# Reading a nanobody interface on an NYN domain-containing protein

A tryptophan stands out from one helix of the target, an NYN domain-containing protein, with proline, leucine and tyrosine nearby and charged loops alongside. What should a nanobody offer such a surface?

Target sequence: MFYKDERLALFIDGSNLYAAAKALGFDIDYKLLRQEFERRGKLVRAFYYTALLENDEYSPIRPLVDWLNYNGYTMVTKPAKEYTDAQGRRKVKGNMDIELAVNAMELAPRLDHAVLFSGDGDFRPLVEAMQRQGVRVSVVSTIRSQPPMIADELRRQADNFIELDALRDVIGRPPRETREPEAAPVQRAEV

Starting nanobody: DVQLVESGGGLVQPGGSLRLSCAASGFTISNYMMGWFRQAPGKEREFIGAIFWSDDFTWYAYSEKGRFTISRDNSKNTLYLQMNSLRPEDTAVYYCAAAYSTFDHYDEYDYWGQGTLVTVSS

Predicted starting complex, target first:
Amino acid sequence: MFYKDERLALFIDGSNLYAAAKALGFDIDYKLLRQEFERRGKLVRAFYYTALLENDEYSPIRPLVDWLNYNGYTMVTKPAKEYTDAQGRRKVKGNMDIELAVNAMELAPRLDHAVLFSGDGDFRPLVEAMQRQGVRVSVVSTIRSQPPMIADELRRQADNFIELDALRDVIGRPPRETREPEAAPVQRAEV
Amino acid sequence: DVQLVESGGGLVQPGGSLRLSCAASGFTISNYMMGWFRQAPGKEREFIGAIFWSDDFTWYAYSEKGRFTISRDNSKNTLYLQMNSLRPEDTAVYYCAAAYSTFDHYDEYDYWGQGTLVTVSS
Repeated sequence: MFYKDERLALFIDGSNLYAAAKALGFDIDYKLLRQEFERRGKLVRAFYYTALLENDEYSPIRPLVDWLNYNGYTMVTKPAKEYTDAQGRRKVKGNMDIELAVNAMELAPRLDHAVLFSGDGDFRPLVEAMQRQGVRVSVVSTIRSQPPMIADELRRQADNFIELDALRDVIGRPPRETREPEAAPVQRAEV
Repeated sequence: DVQLVESGGGLVQPGGSLRLSCAASGFTISNYMMGWFRQAPGKEREFIGAIFWSDDFTWYAYSEKGRFTISRDNSKNTLYLQMNSLRPEDTAVYYCAAAYSTFDHYDEYDYWGQGTLVTVSS
């Protein structure tokens, strides 16, 4: 439940939320998302946490980060790197969980309500710590995907669980029209 | 089927101007971030800039600041690149591209045009 005059902040685990929306078959309009939560309370800050690959000059995410900054988000980024662990598995170094948790705890004394956009059970201790400071915590994720994206321990810890699929019509982008992209005849220069 | 077709390339003298067009079919460009790229012979592809699907926010690579302008006409489903004060170094094949998903560090442009050649020579 939201109260109109409460001090509200959004903490968006970018990759986790994006994956949850993709599993439900829609994409999020982050302008509409910010506007919806501005309607629900006094929005103090909206944080978006994402790691960025350093050698990705062609990635569409770079202009987007600037667009989000112009549209009311505080972007928190760090370099991401790929590596192979001792078992031969690909890993990405650049997890944002610590940055999110530190920022949330720093801001907690100024909040009535925190909205965490992640289903990651590793955030359960953060939710408990904020609650001990008198902050209500809502978690936005999905139980409707297969498998569910929300960890049971995180859902049980939160004061509210908000099903992401129920937000589709308010914050969703128009569906993608195309079925199969056609690759451009683009060539990298050789030495 | 999805298609991006660039046009308007050609030969132009240094200091001249040229406007490139990128006509899209099979999708609605107002729902995509649209970008311009170029590739000179023997060089890596270079990002020029993009126009965002929401509110037509534009972003340019620093090297092109002030000479190039990206715009679009949603009623014609067409993206434009206005190039002014052209230099011999601007000689390249110019490509347009479209990206729907732009929020993951692994997201890439979904669609590419075939390219149009711009030659800047006296």

Every structure and change in binding described here is a computed prediction, not an experimental observation. Residues are numbered sequentially along each chain, without an antibody numbering scheme.

## CDR3 beside the target's Tyr18

What happens when the binder gains a hydroxyl, with Phe103 to Tyr? The substitution is predicted to stabilize the complex. The ring still lies against the target's Tyr18, Tyr30 and Leu64, and now also meets Asp27 and hydrogen-bonds to Arg173 and the backbone of Ile28. These bonds seem to outweigh contacts lost by the binder's Asp107 and Tyr109. This variant becomes the current lead.

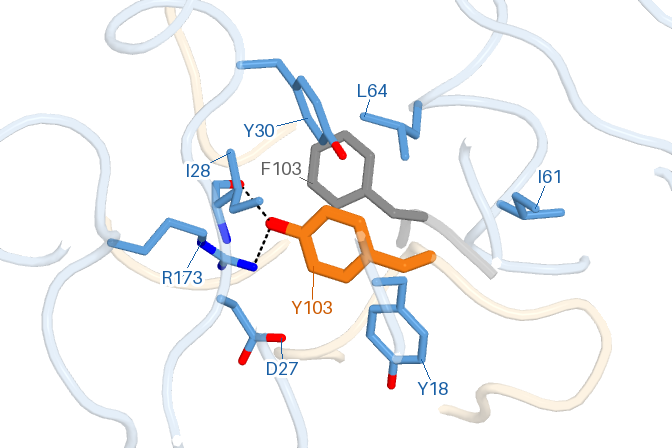
Phe103 to Tyr, with the old side chain gray, the new one orange, and target residues including Tyr18, Ile28 and Arg173 blue. Here and below, any dashes link polar atoms that lie close in one sampled model; the discussion ignores those that don't recur across predictions.

## The aromatic residues of CDR2 and CDR3

How does the binder fare with Phe52 to Val and Tyr100 to Val? Together they are predicted to destabilize the complex greatly. In the current lead, Phe52 covers the target's Pro63, Leu64 and Trp67, while Tyr100 rests against Asp27, Arg173, Pro175 and Arg176. Valine may be too short for either job, but no reliable pose emerges and the effects cannot be separated.

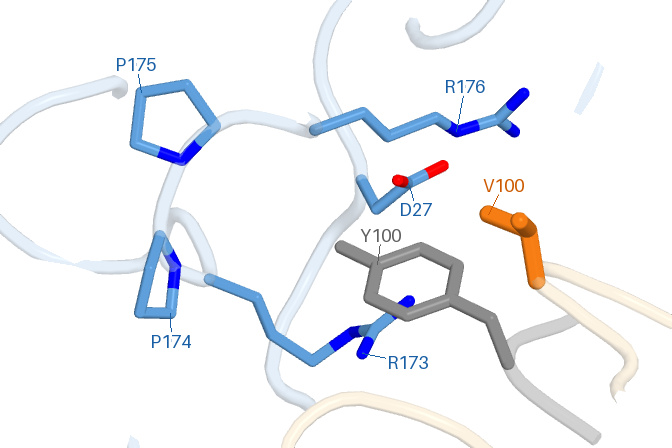
Tyr100 to Val beside the target's Asp27 and Arg173 to Arg176.

What about Phe57 to Val alone in the binder's CDR2? Strong destabilization is predicted. Phenylalanine spans Asp66, Trp67 and Tyr70 on the target helix, whereas valine reaches only Trp67. The binder's Tyr103 also loses its bond to the target's Arg173.

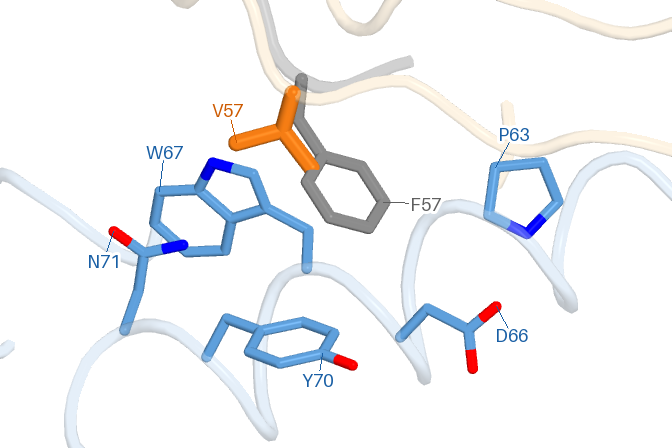
Phe57 to Val near the target's Asp66, Trp67 and Tyr70.

Suppose the substitution is Phe57 to Lys instead? This too is predicted to destabilize the complex severely. Lysine could in principle pair with the target's Asp66, but the variant cannot be placed with confidence. Taken with valine, it suggests that this patch prefers a broad, nonpolar face.

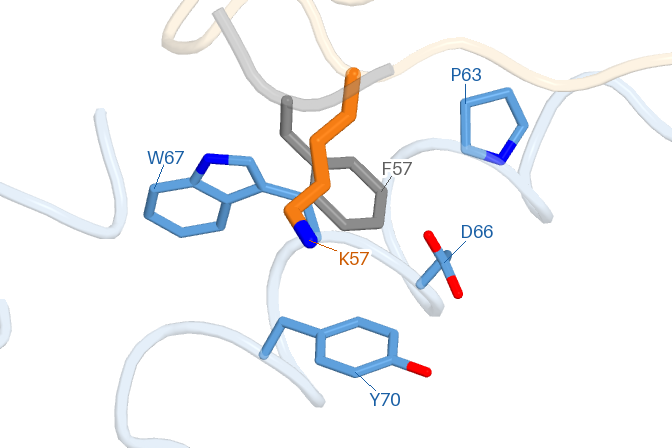
Phe57 to Lys facing the target's Pro63, Asp66, Trp67 and Tyr70.

What does an acid do nearby, with the binder's Trp53 to Asp? The prediction is a far less stable complex. Tryptophan lies against the target's Asp29 and Arg173. Aspartate gives up that surface and might repel Asp29, though there is no dependable pose to confirm it.

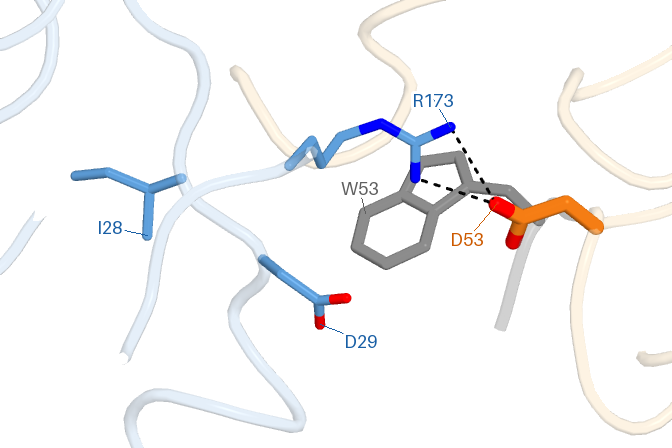
Trp53 to Asp near the target's Ile28, Asp29 and Arg173.

And acids in CDR3, with Tyr100 to Glu and Tyr111 to Asp? The pair is predicted to destabilize the complex sharply. It removes the ring beside the target's Arg173 and Arg176, along with the ring on its Pro181, and leaves the binding geometry uncertain. Offering negative charge to those arginines apparently does not compensate.

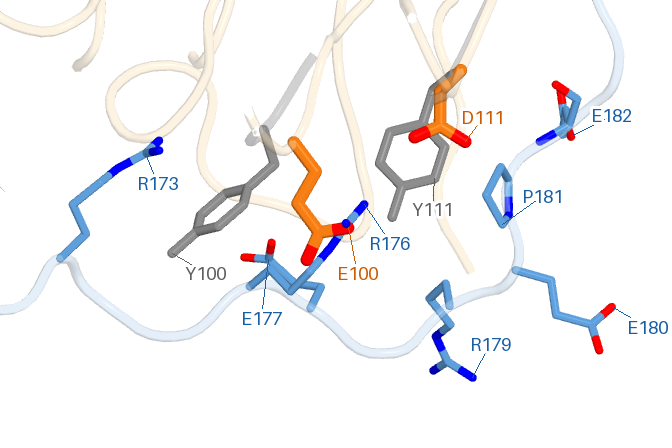
Tyr100 to Glu and Tyr111 to Asp, laid onto the earlier design's pose, with the target's Arg173, Arg176 and Pro181.

What follows from the binder's Trp59 to Gly with Tyr100 to Phe? A large loss of stability is predicted, with no trustworthy pose. Glycine removes the side chain lying on the target's Pro63 and Asp66. Phenylalanine keeps a ring but lacks the hydroxyl that bonds to the target's Pro174 backbone. Either loss could be responsible.

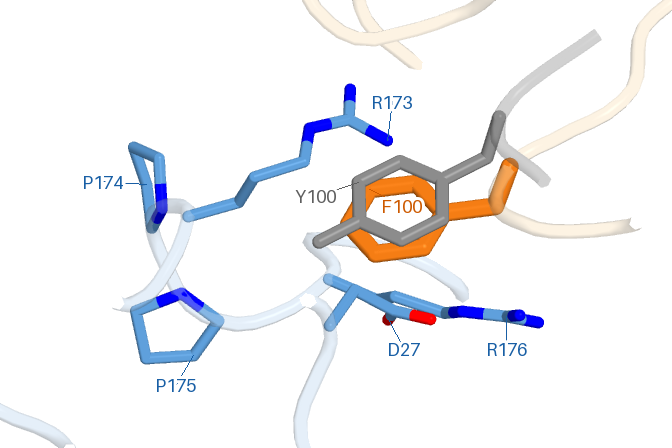
Tyr100 to Phe beside the target's Arg173, Pro174 and Arg176.

How about Gly26 to Arg in CDR1, together with Tyr100 to Met? They are predicted to destabilize the complex heavily. Gly26 only grazes the target's Glu177, so the loss of Tyr100's ring and hydroxyl is the tempting explanation. With paired substitutions and an unresolved pose, that remains a guess.

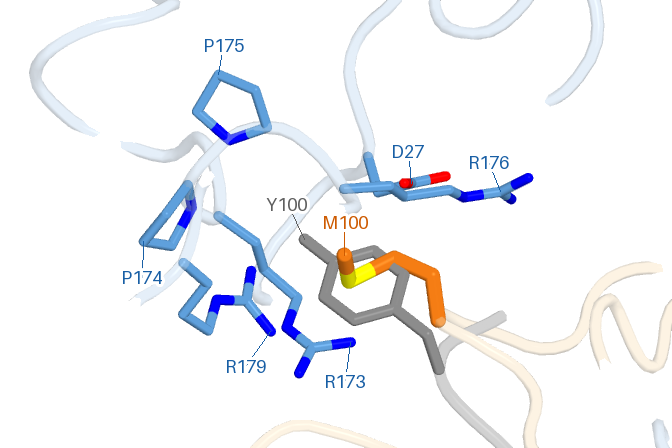
Tyr100 to Met among the target's Asp27, Arg173 and Arg176.

What if the binder changes only Phe52 to Ala? That alone is predicted to destabilize the complex greatly. No convincing pose results, but a methyl group probably cannot fill the space over the target's Pro63, Leu64 and Trp67.

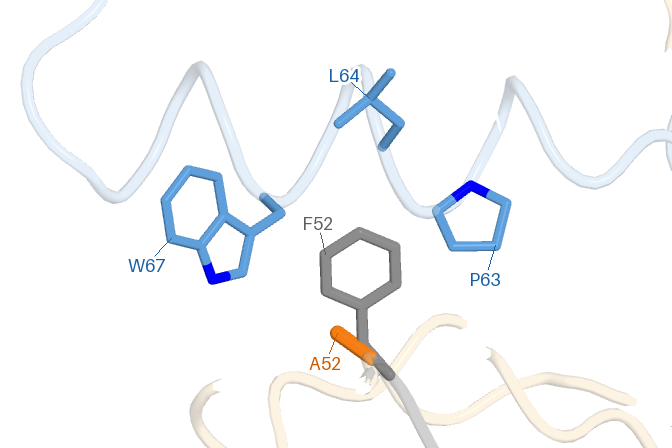
Phe52 to Ala over the target's Pro63, Leu64 and Trp67.

Where do Tyr100 to Asp and Tyr111 to Phe leave the binder? The complex is predicted to be much less stable, and its arrangement is unclear. Phenylalanine could plausibly still cover the target's Pro181, which casts suspicion on the aspartate, though this trial does not isolate it.

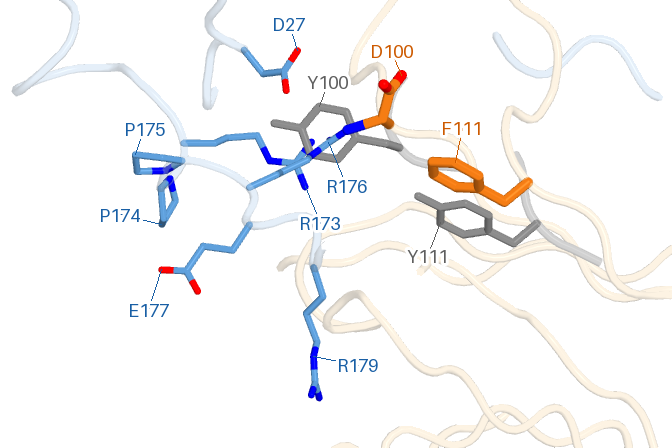
Tyr100 to Asp and Tyr111 to Phe near the target's Asp27, Arg173 and Arg176.

What does a neutral amide offer the binder, in Trp53 to Gln? It is predicted to destabilize the complex strongly. Glutamine keeps contact with the target's Arg173 but leaves Asp29, and the binder's Tyr103 no longer bonds to Arg173. New hydrogen bonds from the binder's Tyr106 and Asp107 apparently fall short. Since both glutamine and aspartate fare poorly, the missing ring seems a likelier cause than charge alone.

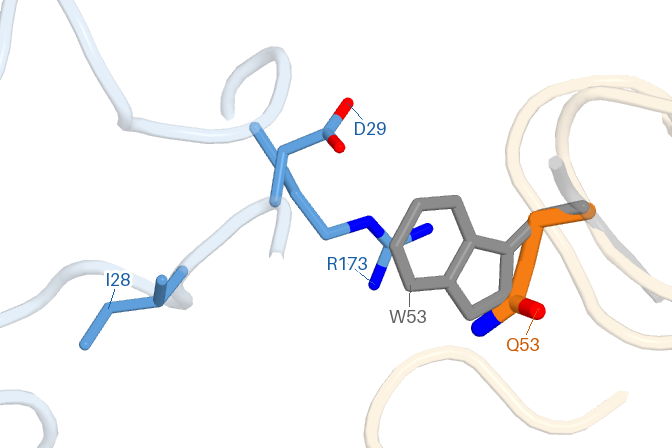
Trp53 to Gln beside the target's Ile28, Asp29 and Arg173.

## Around the target's Leu64

What comes of Ala99 to Arg and Asp104 to Leu in CDR3? This pair is predicted to stabilize the complex. Ala99 has no steady partner, whereas arginine reaches the target's Leu64. Asp104 sits against the target's Tyr18, but the pose shifts and leucine settles among Tyr48, Leu52, Ile61, Leu64, Val65 and Leu68.

Burying leucine in that hydrophobic pocket is a plausible source of the gain, although neither substitution is tested alone. Both join Tyr103 in the current lead.

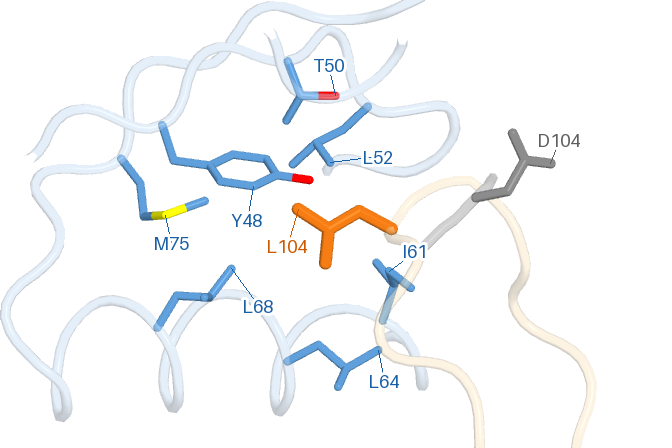
Asp104 to Leu among the target's Tyr48, Leu52, Ile61, Leu64 and Leu68.

In this shifted pose, what does the binder's Trp53 to Tyr do? Predicted stability is essentially unchanged. Tryptophan now touches the target's Trp67 and Arg173; tyrosine retains only Arg173, while the binder's Asn31 gains a bond to the target's Pro175 backbone. Another aromatic ring seems adequate, but the current lead keeps tryptophan.

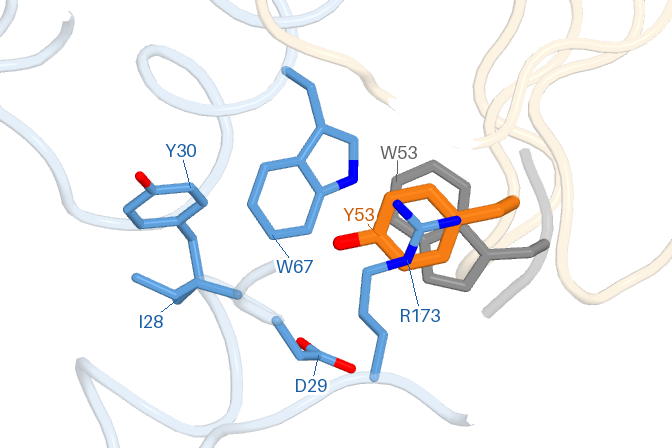
Trp53 to Tyr near the target's Asp29, Trp67 and Arg173.

How does the binder respond to Trp59 to Val with Thr102 to Tyr? The combination is predicted to destabilize the complex. Trp59 spreads across the target's Glu57, Arg62, Pro63 and Asp66 and hydrogen-bonds to Asp66, while valine finds no lasting contact. Tyr102 still touches the target's Leu64 but loses threonine's bonds to Asp27 and the Ile28 backbone. The salt bridge from the binder's Asp55 to the target's Lys31 also disappears. Both substitutions may contribute.

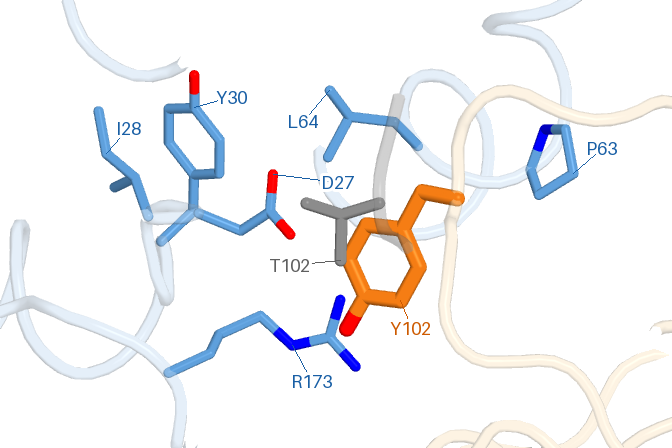
Thr102 to Tyr beside the target's Asp27, Ile28 and Leu64.

What would you expect from the binder's Phe52 to Met? It is predicted to stabilize the complex greatly. Methionine meets the same target residues, Pro63, Leu64 and Trp67. Elsewhere, the binder's Phe47 reaches the target's Ser59, and its Tyr109 bonds to the target's Pro60 backbone.

These contacts hardly explain so large a gain. Perhaps a flexible chain fits more closely than a rigid ring, while supplying reach that alanine and valine lack. Met52 enters the current lead.

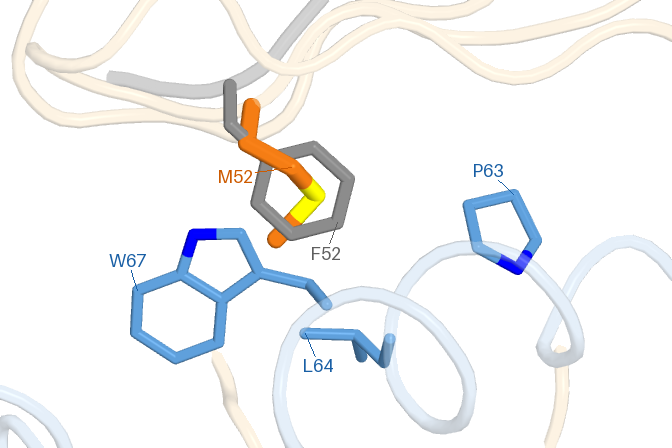
Phe52 to Met against the target's Pro63, Leu64 and Trp67.

## The target's Ser15 and Tyr18

What does methionine do in CDR3, as Tyr103 to Met? Here it is predicted to destabilize the complex. Tyr103 now lies against the target's Ser15 and Tyr18, and methionine keeps only Tyr18. The binder's His105 picks up Ser15 but loses its bond to the target's Ala51 backbone, and the binder's Tyr109 lets go of the Pro60 backbone. The ring may help position the whole loop, and Tyr103 stays.

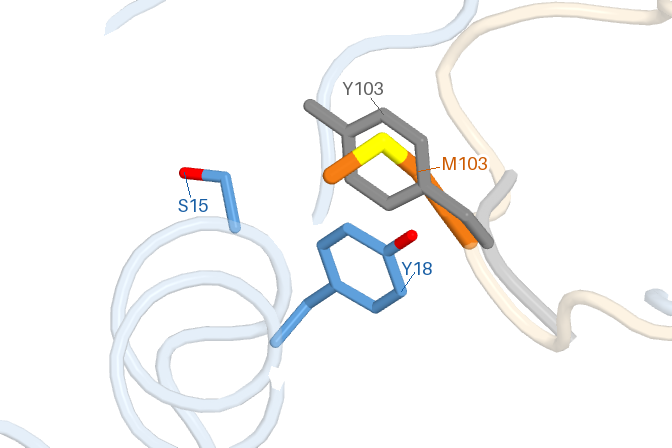
Tyr103 to Met beside the target's Ser15 and Tyr18.

## The whole interface

The best design overall carries Phe52 to Met, Ala99 to Arg, Phe103 to Tyr and Asp104 to Leu. Its interface is modelled with confidence, and the complex is predicted to be far more stable than the starting one.

Final nanobody: DVQLVESGGGLVQPGGSLRLSCAASGFTISNYMMGWFRQAPGKEREFIGAIMWSDDFTWYAYSEKGRFTISRDNSKNTLYLQMNSLRPEDTAVYYCAARYSTYLHYDEYDYWGQGTLVTVSS

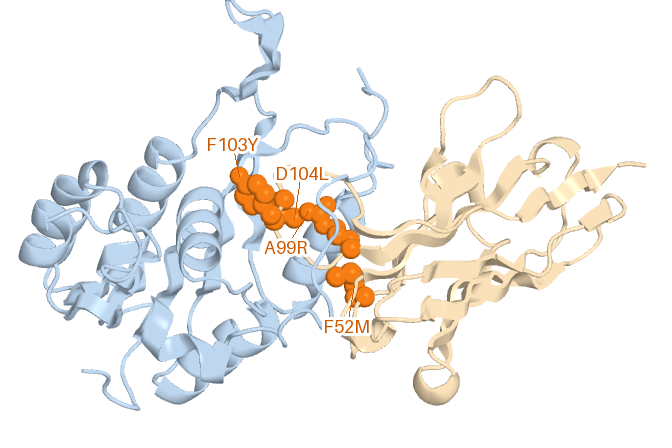
The final complex, with the target pale blue, the binder pale orange, and side chains that differ from the start as orange spheres.

So what does this target want? Along its helix from Pro63 to Tyr70, the predictions favor substantial nonpolar side chains from the binder: methionine at 52, tryptophan or tyrosine at 53, phenylalanine at 57 and probably tryptophan at 59. In CDR3 they favor tyrosine at 103, and leucine at 104 in the hydrophobic pocket, accompanied by Arg99. They also favor keeping the binder's Tyr100 and Thr102, which hydrogen-bond to the target's loops, although that evidence comes only from paired substitutions.

The predictions argue against shrinking the CDR2 aromatics to small side chains, or trading interface rings for charged or amide groups, even where an opposite charge waits nearby.